# Designing a minibinder for a Fibrobacter hemerythrin-like protein

The target is a hemerythrin-like domain-containing protein from Fibrobacter sp.

Target sequence: MDDVAHYQLGIDEMDVQHQYLFKLFDSLERGTTVSNSTAMKNVLAEIERFLNFHLHAEEYLMRIYEFPGFAVHQSDHENAVTKFLQFLDDFDAGRLNPAALRIFLTGWLMEHSRQSDSLYAVYIKKKREEVFNSAVS

Starting minibinder: MLTFYDPENDRLLMGGIKDNRILLAVIDKDGNKKVYDIDDDDEKMDPRVRRFKRMFKKSKDYQFLLDLVKQ

Backbone model:
């Protein structure tokens, strides 16, 4: 599958979660789903579940390490979720465009990872090395 | 380095390398620390730490560290 084109943060658990999200988003356009089908419902439900899990996992990391940009980053997460929920409303109304949703989600995650996640990744990697070295010295 | 926040016990679990030894560190909310060698018996570890150790040993980070130590 498509697995290499995405920005890597260097935080293993987040990079793995990003890879899974991209695979979920990719399934929206590949002809495996149709509007208002059971298959589409299942894909959308999994996207909603895992996206929320992932965003909260990122926020937990930022809070643990006291990342100074947390509030701005969380606001970006909230805005993306709000937009995603609008697509779910479209689905319920029989008006979902799966390609448009895929483009939105993929584009958002790519840009957010590169621009926003990279900031916390740099900060946290430095901070966690300091914490580990102190703990084991 | 692999890290995991354990929200049930409010502690940070970490796997890394120091002085050519692969180590696990557990740091609670009060700053108390417990350090294990990666080869320590699982009996010394609670179930959450054991699960983290298994995750760490499957990671690319661990494989890289293992190769470094073998040199």
């Amino acid at each position: 599958m498509d697995d290499v084109a995405h920005y890597q943060l260097g935080i293993d658990e987040m990079d793995v979660q990003h890879q899974y999200l991209f695979k979920l988003f990719d399934s929206l356009e590949r002809g495996t789903t149709v509007s208002n089908s059971t298959a589409m419902k299942n894909v959308l439900a999994e996207i909603e579940r895992f996206l929320n899990f992932h965003l909260h996992a990122e926020e937990y990391l930022m809070r643990i390490y006291e990342f100074p940009g947390f509030a701005v980053h969380q606001s970006d997460h909230e805005n993306a979720v709000t937009k995603f929920l609008q697509f779910l409303d479209d689905f319920d109304a029989g008006r979902l465009n799966p390609a448009a949703l895929r483009i939105f989600l993929t584009g958002w995650l790519m840009e957010h990872s590169r621009q926003s996640d990279s900031l916390y990744a740099v900060y946290i990697k430095k901070k966690r090395e300091e914490v580990f070295n102190s703990a084991v010295s | 380095m692999l890290t995991f926040y354990d929200p049930e016990n409010d502690r940070l679990l970490m796997g890394g390398i120091k002085d050519n030894r692969i180590l696990l560190a557990v740091i609670d909310k009060d700053g108390n620390k417990k350090v294990y060698d990666i080869d320590d018996d699982d009996e010394k570890m609670d179930p959450r730490v054991r699960r983290f150790k298994r995750m760490f040993k499957k990671s690319k980070d661990y494989q890289f560290l293992l190769d470094l130590v073998k040199q």

Every structure and outcome here is a model's prediction, and none has been checked by experiment.

## Step 1: I17R+L23F+V35L

Given I17R+L23F+V35L, the model expects weaker binding than from the starting design. These substitutions put a positive charge on the binder's second strand and larger hydrophobic side chains on its third and fourth. Neither design can be placed reliably on the target, so there are no contacts to explain the drop. The starting design remains the current lead.

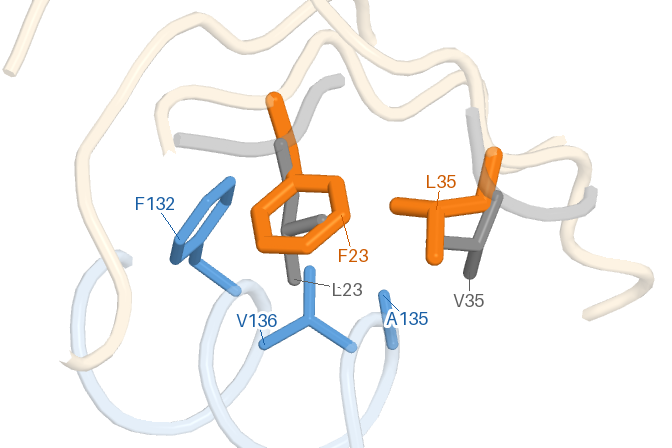
L23F and V35L near target Phe132, Ala135 and Val136, with old side chains in gray, new ones in orange and target residues in blue. Here and below, any dashes link polar atoms that lie close in one sampled model; the text counts only contacts that most of the models share.

## Step 2: Y5E+D10G

Think of Y5E+D10G as a large predicted upgrade to binding. A well-defined complex now appears. Glu5, on the binder's first strand, forms a salt bridge with target Arg128 and a hydrogen bond with Tyr65, while resting against Leu61, Ile64 and Tyr65. Those partners plausibly offset the nearby negative charge of target Glu13.

Binder Gly10 makes no lasting contact, though it could help the strand adopt its shape, so this step cannot divide the credit. Both substitutions are carried forward.

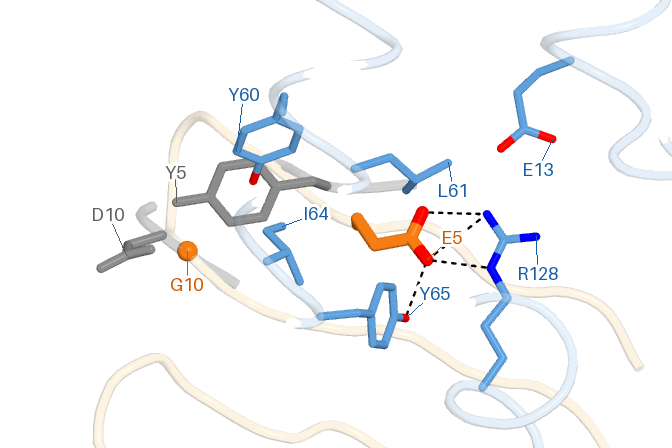
Y5E and D10G, with target Glu13, Tyr60, Leu61, Ile64, Tyr65 and Arg128.

## Step 3: E5G+K33R

The E5G+K33R variant is predicted to associate with the target far less readily than the current lead, and its placement becomes uncertain. Glycine removes the carboxylate that reached target Arg128 and Tyr65. On the binder's fourth strand, Lys33 had hydrogen-bonded to target Ser134 and touched Ala135; arginine keeps its charge but has a broader tip. Either change could contribute, and both are dropped.

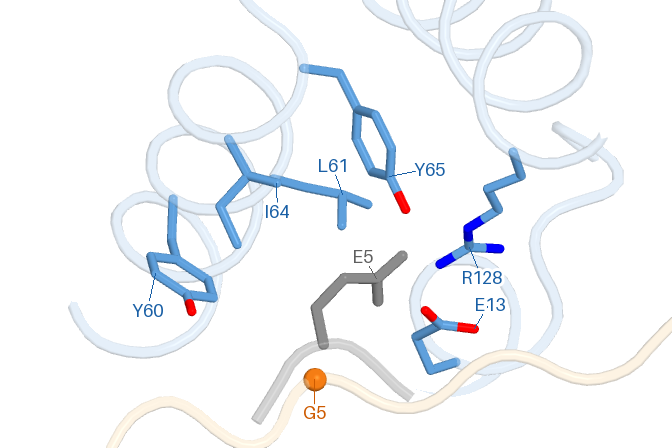
E5G overlaid on the earlier design's pose, with target residues including Glu13, Tyr65 and Arg128.

## Step 4: M14Y

Given M14Y, the model expects much weaker binding. Met14, on the binder's second strand, lies against target Arg128, Val131 and Phe132. With tyrosine there, no dependable complex emerges. A rigid ring may be harder to fit than a flexible methionine in this particular sequence, though the contacts cannot confirm that. The lead keeps Met14.

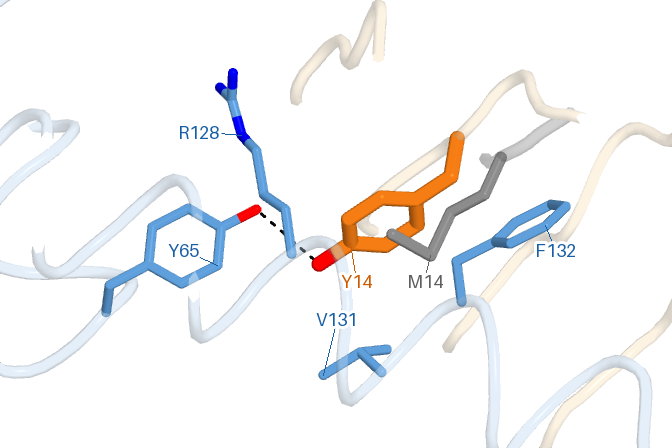
M14Y beside target Tyr65, Arg128, Val131 and Phe132.

## Step 5: G16A

Think of G16A as a large downgrade to predicted binding. Gly16, also on the binder's second strand, only grazes target Phe132, yet one added methyl group leaves the model unsure where the binder sits. Glycine may leave room for the target's ring, or allow a backbone shape that alanine disfavors. Gly16 stays.

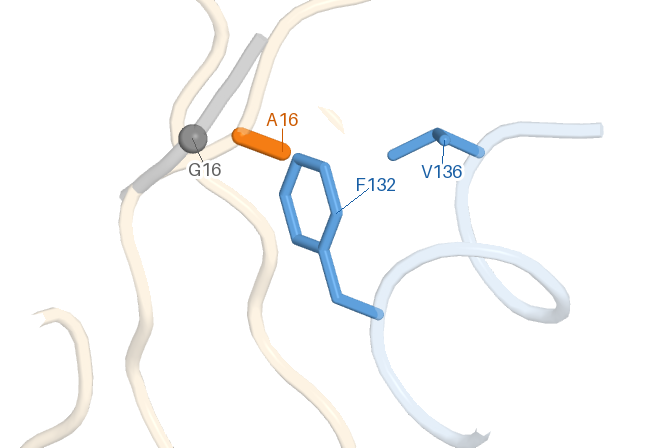
G16A overlaid on the earlier design's pose, near target Phe132 and Val136.

## Step 6: L13Y

The L13Y variant is predicted to associate more readily, and it becomes the current lead. Neither leucine nor tyrosine at this second-strand position touches the target consistently, and binder Glu5 even loses its contact with target Ile64. The contacts don't account for the gain. An indirect effect is possible, since tyrosine is generally at home in β-strands.

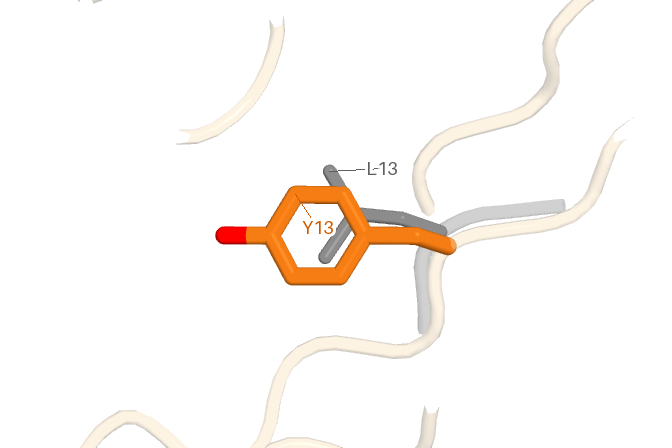
L13Y, with no target residue close enough to draw.

## Step 7: E5G+K18P

Given E5G+K18P, the model expects far poorer binding and finds no reliable arrangement. Glycine again strips away binder Glu5's links to target Arg128 and Tyr65. Proline replaces Lys18, which leans on target Val136, and removes a backbone hydrogen-bond donor from the second strand. Both are plausible liabilities, and neither is kept.

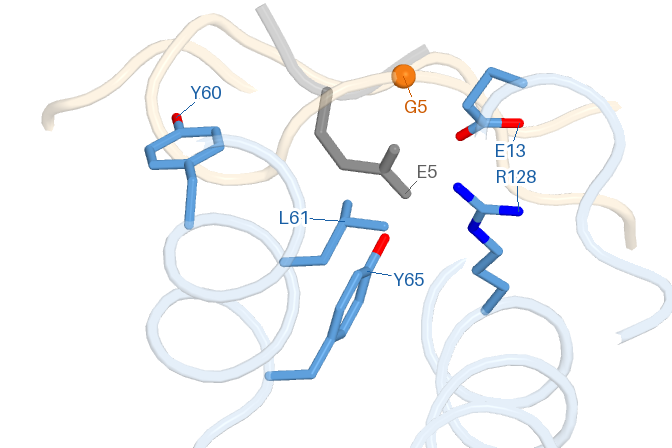
E5G overlaid on the earlier design's pose, with target Glu13, Tyr60, Leu61, Tyr65 and Arg128.

## Step 8: I38V

Think of I38V as a roughly neutral substitution for predicted binding. Position 38 is in a binder loop, and neither side chain has a persistent contact with the target. Trimming one carbon there seems to matter little, and the lead retains Ile38.

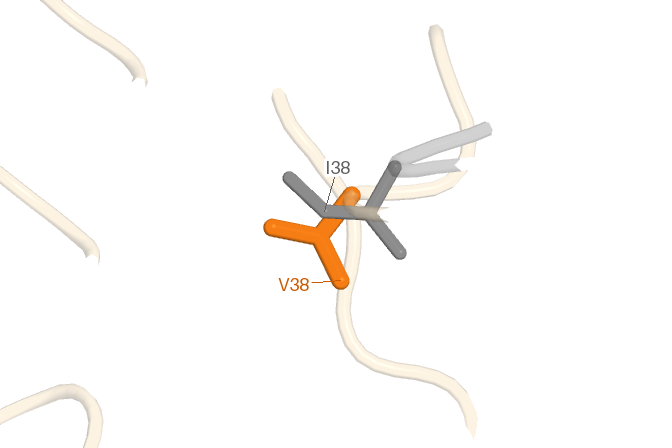
I38V, with no target residue within drawing range.

## Step 9: M1Q+M14R+A25F

The M1Q+M14R+A25F variant is predicted to associate far less readily, with no trustworthy binding position. All three original binder residues touch target Phe132. The terminal Met1 also meets Arg128 and Glu129, while Met14 meets Arg128 and Val131.

Glutamine makes the first position more polar, arginine brings a positive charge toward target Arg128, and phenylalanine fills much more space than the third strand's Ala25. Any of these could disrupt the fit, and the set is discarded.

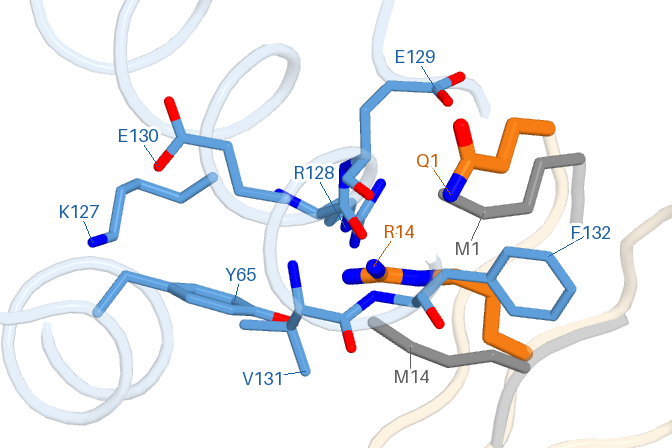
M1Q and M14R overlaid on the earlier design's pose, with target residues including Arg128, Glu129, Val131 and Phe132.

## Step 10: M14Y+I17M+K70N

Given M14Y+I17M+K70N, the model expects improved binding, and all three join the current lead. Binder Tyr14 preserves methionine's contacts with target Arg128, Val131 and Phe132 and adds a hydrogen bond to Tyr65. Binder Met17 only brushes Phe132, as isoleucine did, and position 70 in the second helix remains out of steady contact.

Elsewhere, binder Thr3 gains a hydrogen bond to target Arg128 and binder Leu12 settles against target Ile64, while binder Ile27 eases away from target Ala135.

M14Y alone fared badly in step 4, so its effect evidently depends on context. L13Y, I17M or K70N may help accommodate the ring, but we cannot tell which.

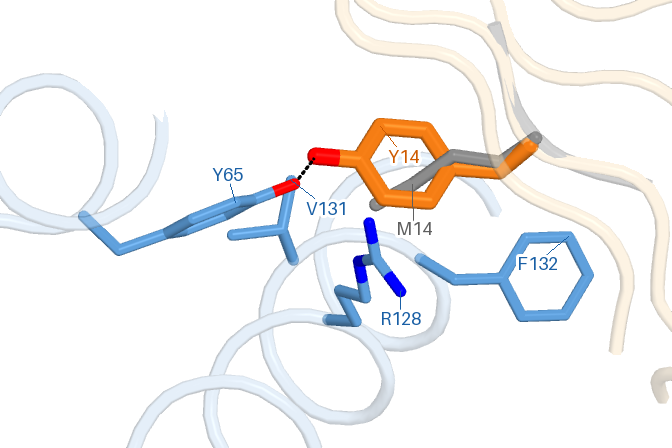
M14Y with target Tyr65, Arg128, Val131 and Phe132.

## Step 11: M1A+G16A+L23F

Think of M1A+G16A+L23F as a steep predicted downgrade. The model can no longer position the binder with confidence. Alanine removes most of the Met1 side chain that covered target Arg128, Glu129 and Phe132, and phenylalanine enlarges binder Leu23 where it meets target Val136. G16A was already damaging alone, so the other two need not be responsible. None is kept.

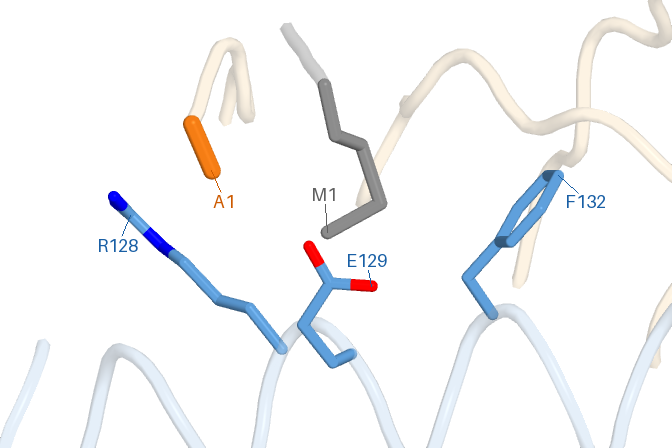
M1A overlaid on the earlier design's pose, beside target Arg128, Glu129 and Phe132.

## Step 12: M17W+K18T

The M17W+K18T variant is predicted to associate much less readily and lacks a well-defined placement. Tryptophan adds considerable bulk where binder Met17 only skimmed target Phe132. Threonine is shorter than Lys18 and may fail to reach target Val136. Crowding, lost contact or both could be involved, and the lead is unchanged.

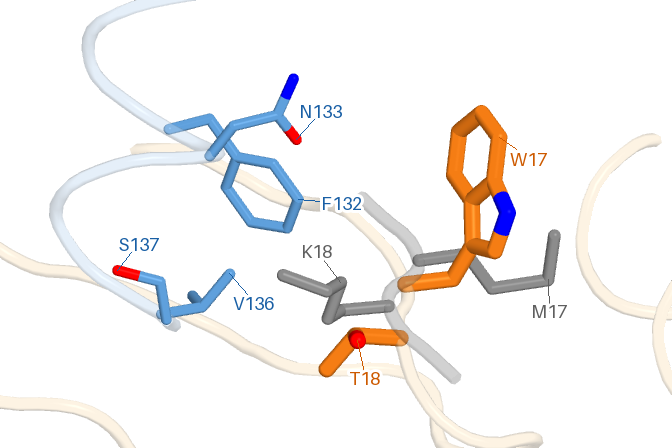
M17W and K18T overlaid on the earlier design's pose, with target Phe132, Asn133, Val136 and Ser137.

## Step 13: Y14R+I27V+K33E

Given Y14R+I27V+K33E, the model expects binding that is greatly diminished, with no clear pose. Arginine replaces binder Tyr14's ring and hydroxyl with a positive charge near target Arg128. Valine shortens binder Ile27, which lightly touches target Val131 and Ala135, and glutamate reverses the charge of binder Lys33 beside Ala135. Both variants with Arg14 have lost heavily, which suggests repulsion without isolating it. All three substitutions are dropped.

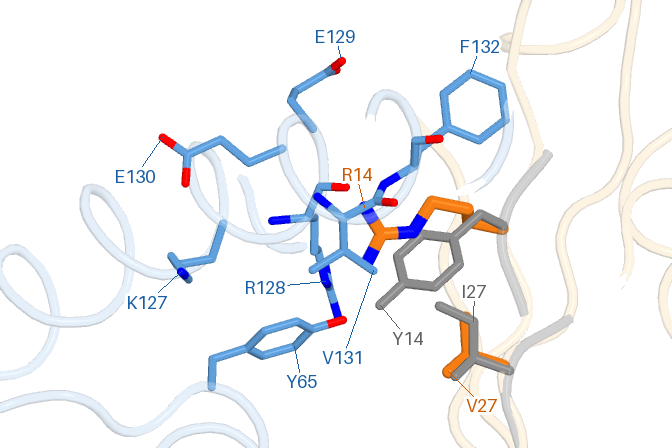
Y14R and I27V overlaid on the earlier design's pose, with target residues including Tyr65, Arg128, Val131 and Phe132.

## Step 14: P7F+Y14M

Think of P7F+Y14M as a major downgrade to predicted binding, although the complex stays well defined. Binder Phe7 touches target Tyr60 as proline did, and Met14 still meets target Arg128, Val131 and Phe132. However, position 14's hydrogen bond to target Tyr65 disappears, along with binder Asp6's backbone hydrogen bond to Tyr60 and binder Leu12's contact with Ile64.

Binder Lys33 regains its bond to target Ser134, which apparently does not compensate. Proline may have held the loop in a useful shape, but the two substitutions cannot be separated. Pro7 and Tyr14 stay.

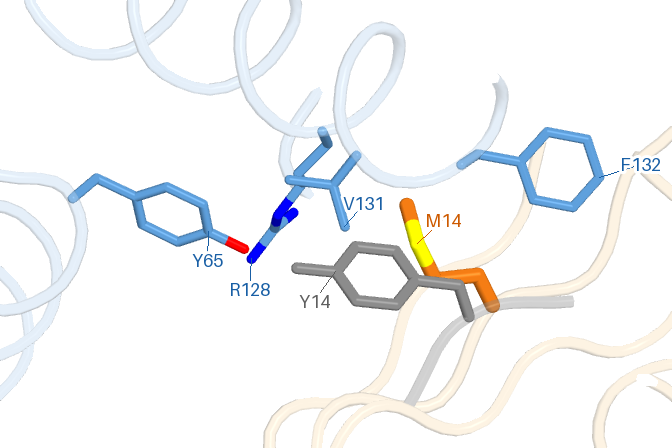
Y14M with target Tyr65, Arg128, Val131 and Phe132.

## Step 15: K33L

The K33L variant is predicted to associate far less readily, and the model loses track of where it binds. In the current lead, binder Lys33 simply rests against target Ala135, a contact that leucine might seem able to make. That contact doesn't explain so large a loss. Lysine's particular combination of reach, flexibility and charge may matter, and it is retained.

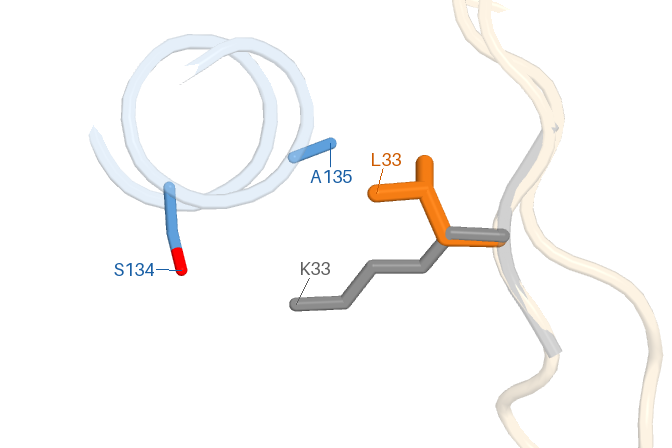
K33L overlaid on the earlier design's pose, next to target Ser134 and Ala135.

## Step 16: E5Y

Given E5Y, the model expects much weaker binding, and the pose is uncertain again. Restoring the binder's original tyrosine removes the charge clash with target Glu13, but also the salt bridge to Arg128. This single reversal shows that Glu5 matters in the current lead and supports its role in the step 2 gain. Glu5 stays.

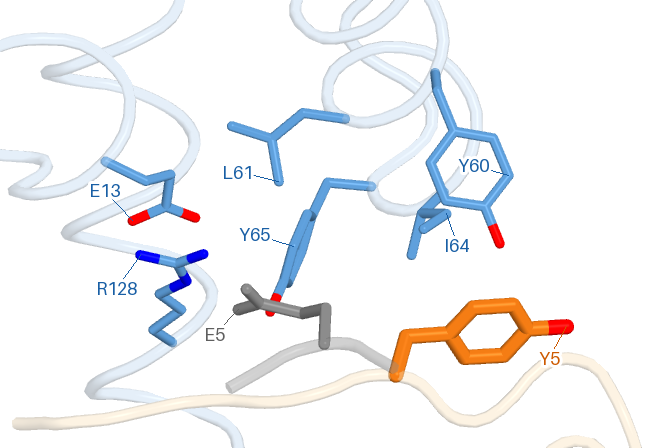
E5Y among target Glu13, Tyr60, Leu61, Ile64, Tyr65 and Arg128.

## Step 17: E5F

Think of E5F as another large predicted downgrade, with no dependable complex. Phenylalanine could in principle lie against target Leu61 and Tyr65, but it cannot reproduce binder Glu5's hydrogen bond or salt bridge. Together with the glycine and tyrosine variants, this suggests that the site needs the carboxylate more than hydrophobic bulk. The substitution is dropped.

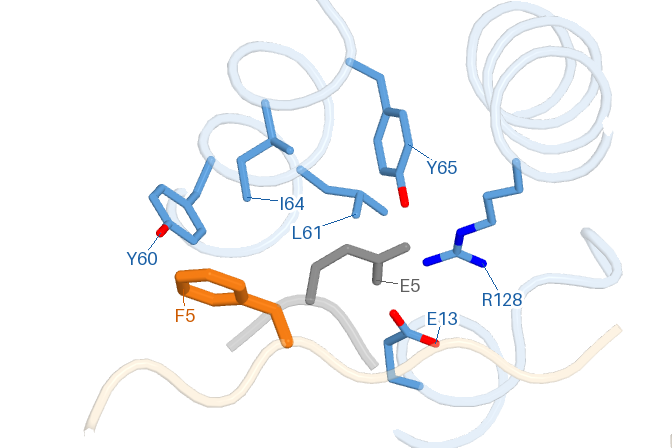
E5F among target Glu13, Tyr60, Leu61, Ile64, Tyr65 and Arg128.

## Step 18: M1N

The M1N variant is predicted to associate less readily than the current lead. Short, polar asparagine does not sustain binder Met1's contacts with target Arg128, Glu129 and Phe132, and binder Thr3 loses its hydrogen bond to Arg128. A long nonpolar side chain probably helps secure this end of the binder. Met1 is kept.

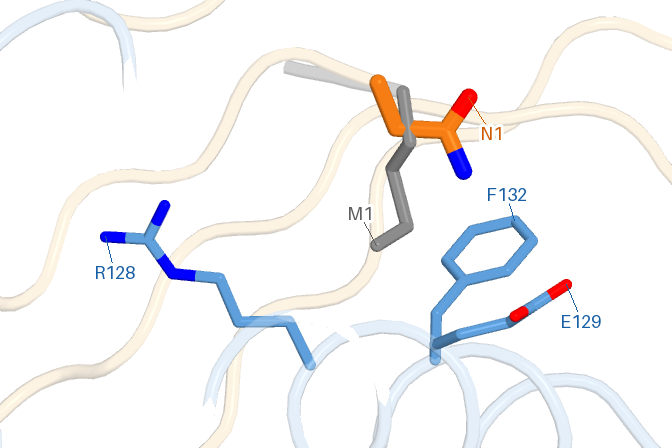
M1N near target Arg128, Glu129 and Phe132.

## The resulting design

The best design overall comes from step 10 and carries Y5E+D10G+L13Y+M14Y+I17M+K70N. It is predicted to bind far better than the starting design, with a confidently modelled interface.

Final sequence: MLTFEDPENGRLYYGGMKDNRILLAVIDKDGNKKVYDIDDDDEKMDPRVRRFKRMFKKSKDYQFLLDLVNQ

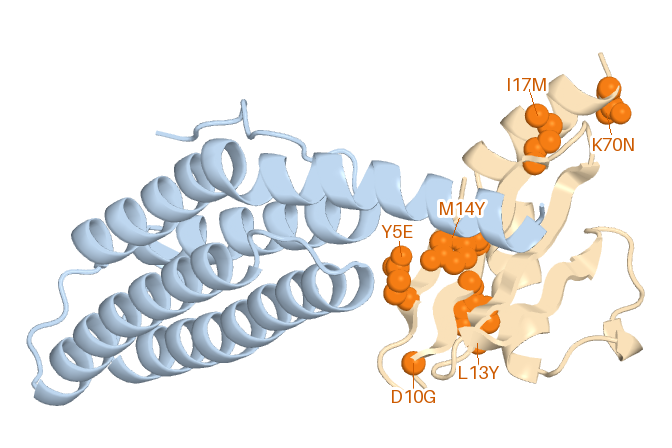
The whole final complex, with the target in pale blue, the binder in pale orange and side chains that differ from the start as orange spheres.

## What this target wants from a binder

The predictions favor a β-sheet laid across two helical stretches of the target, Tyr60 to Tyr65 and Arg128 to Val136. The clearest preference is for glutamate at binder position 5, engaging target Arg128 and Tyr65. Binder Thr3 and Tyr14 extend that hydrogen-bond network, though tyrosine at 14 is favored only in the later sequence, with Tyr13, Met17 and Asn70 present.

Around target Phe132, the model favors a long nonpolar Met1 and a minimal Gly16, with a small Ala25 alongside. Binder Lys18, Leu23 and Val35 cover target Val136, and Lys33, which resisted every replacement tried, meets Ala135. On the other helix, binder Asp6's backbone and Pro7 engage target Tyr60, while Leu12 meets Ile64.

The predictions argue against aromatic residues at binder position 5, alanine at 16, leucine at 33 and asparagine at 1. Glycine at 5, arginine at 14 and extra bulk at 17, 23 or 25 also look unfavorable, though each was tried only in combination. Two like-charge pairs remain, binder Glu5 near target Glu13 and binder Asp61 near target Asp12. The first appears to be worth its cost, and the second was never probed.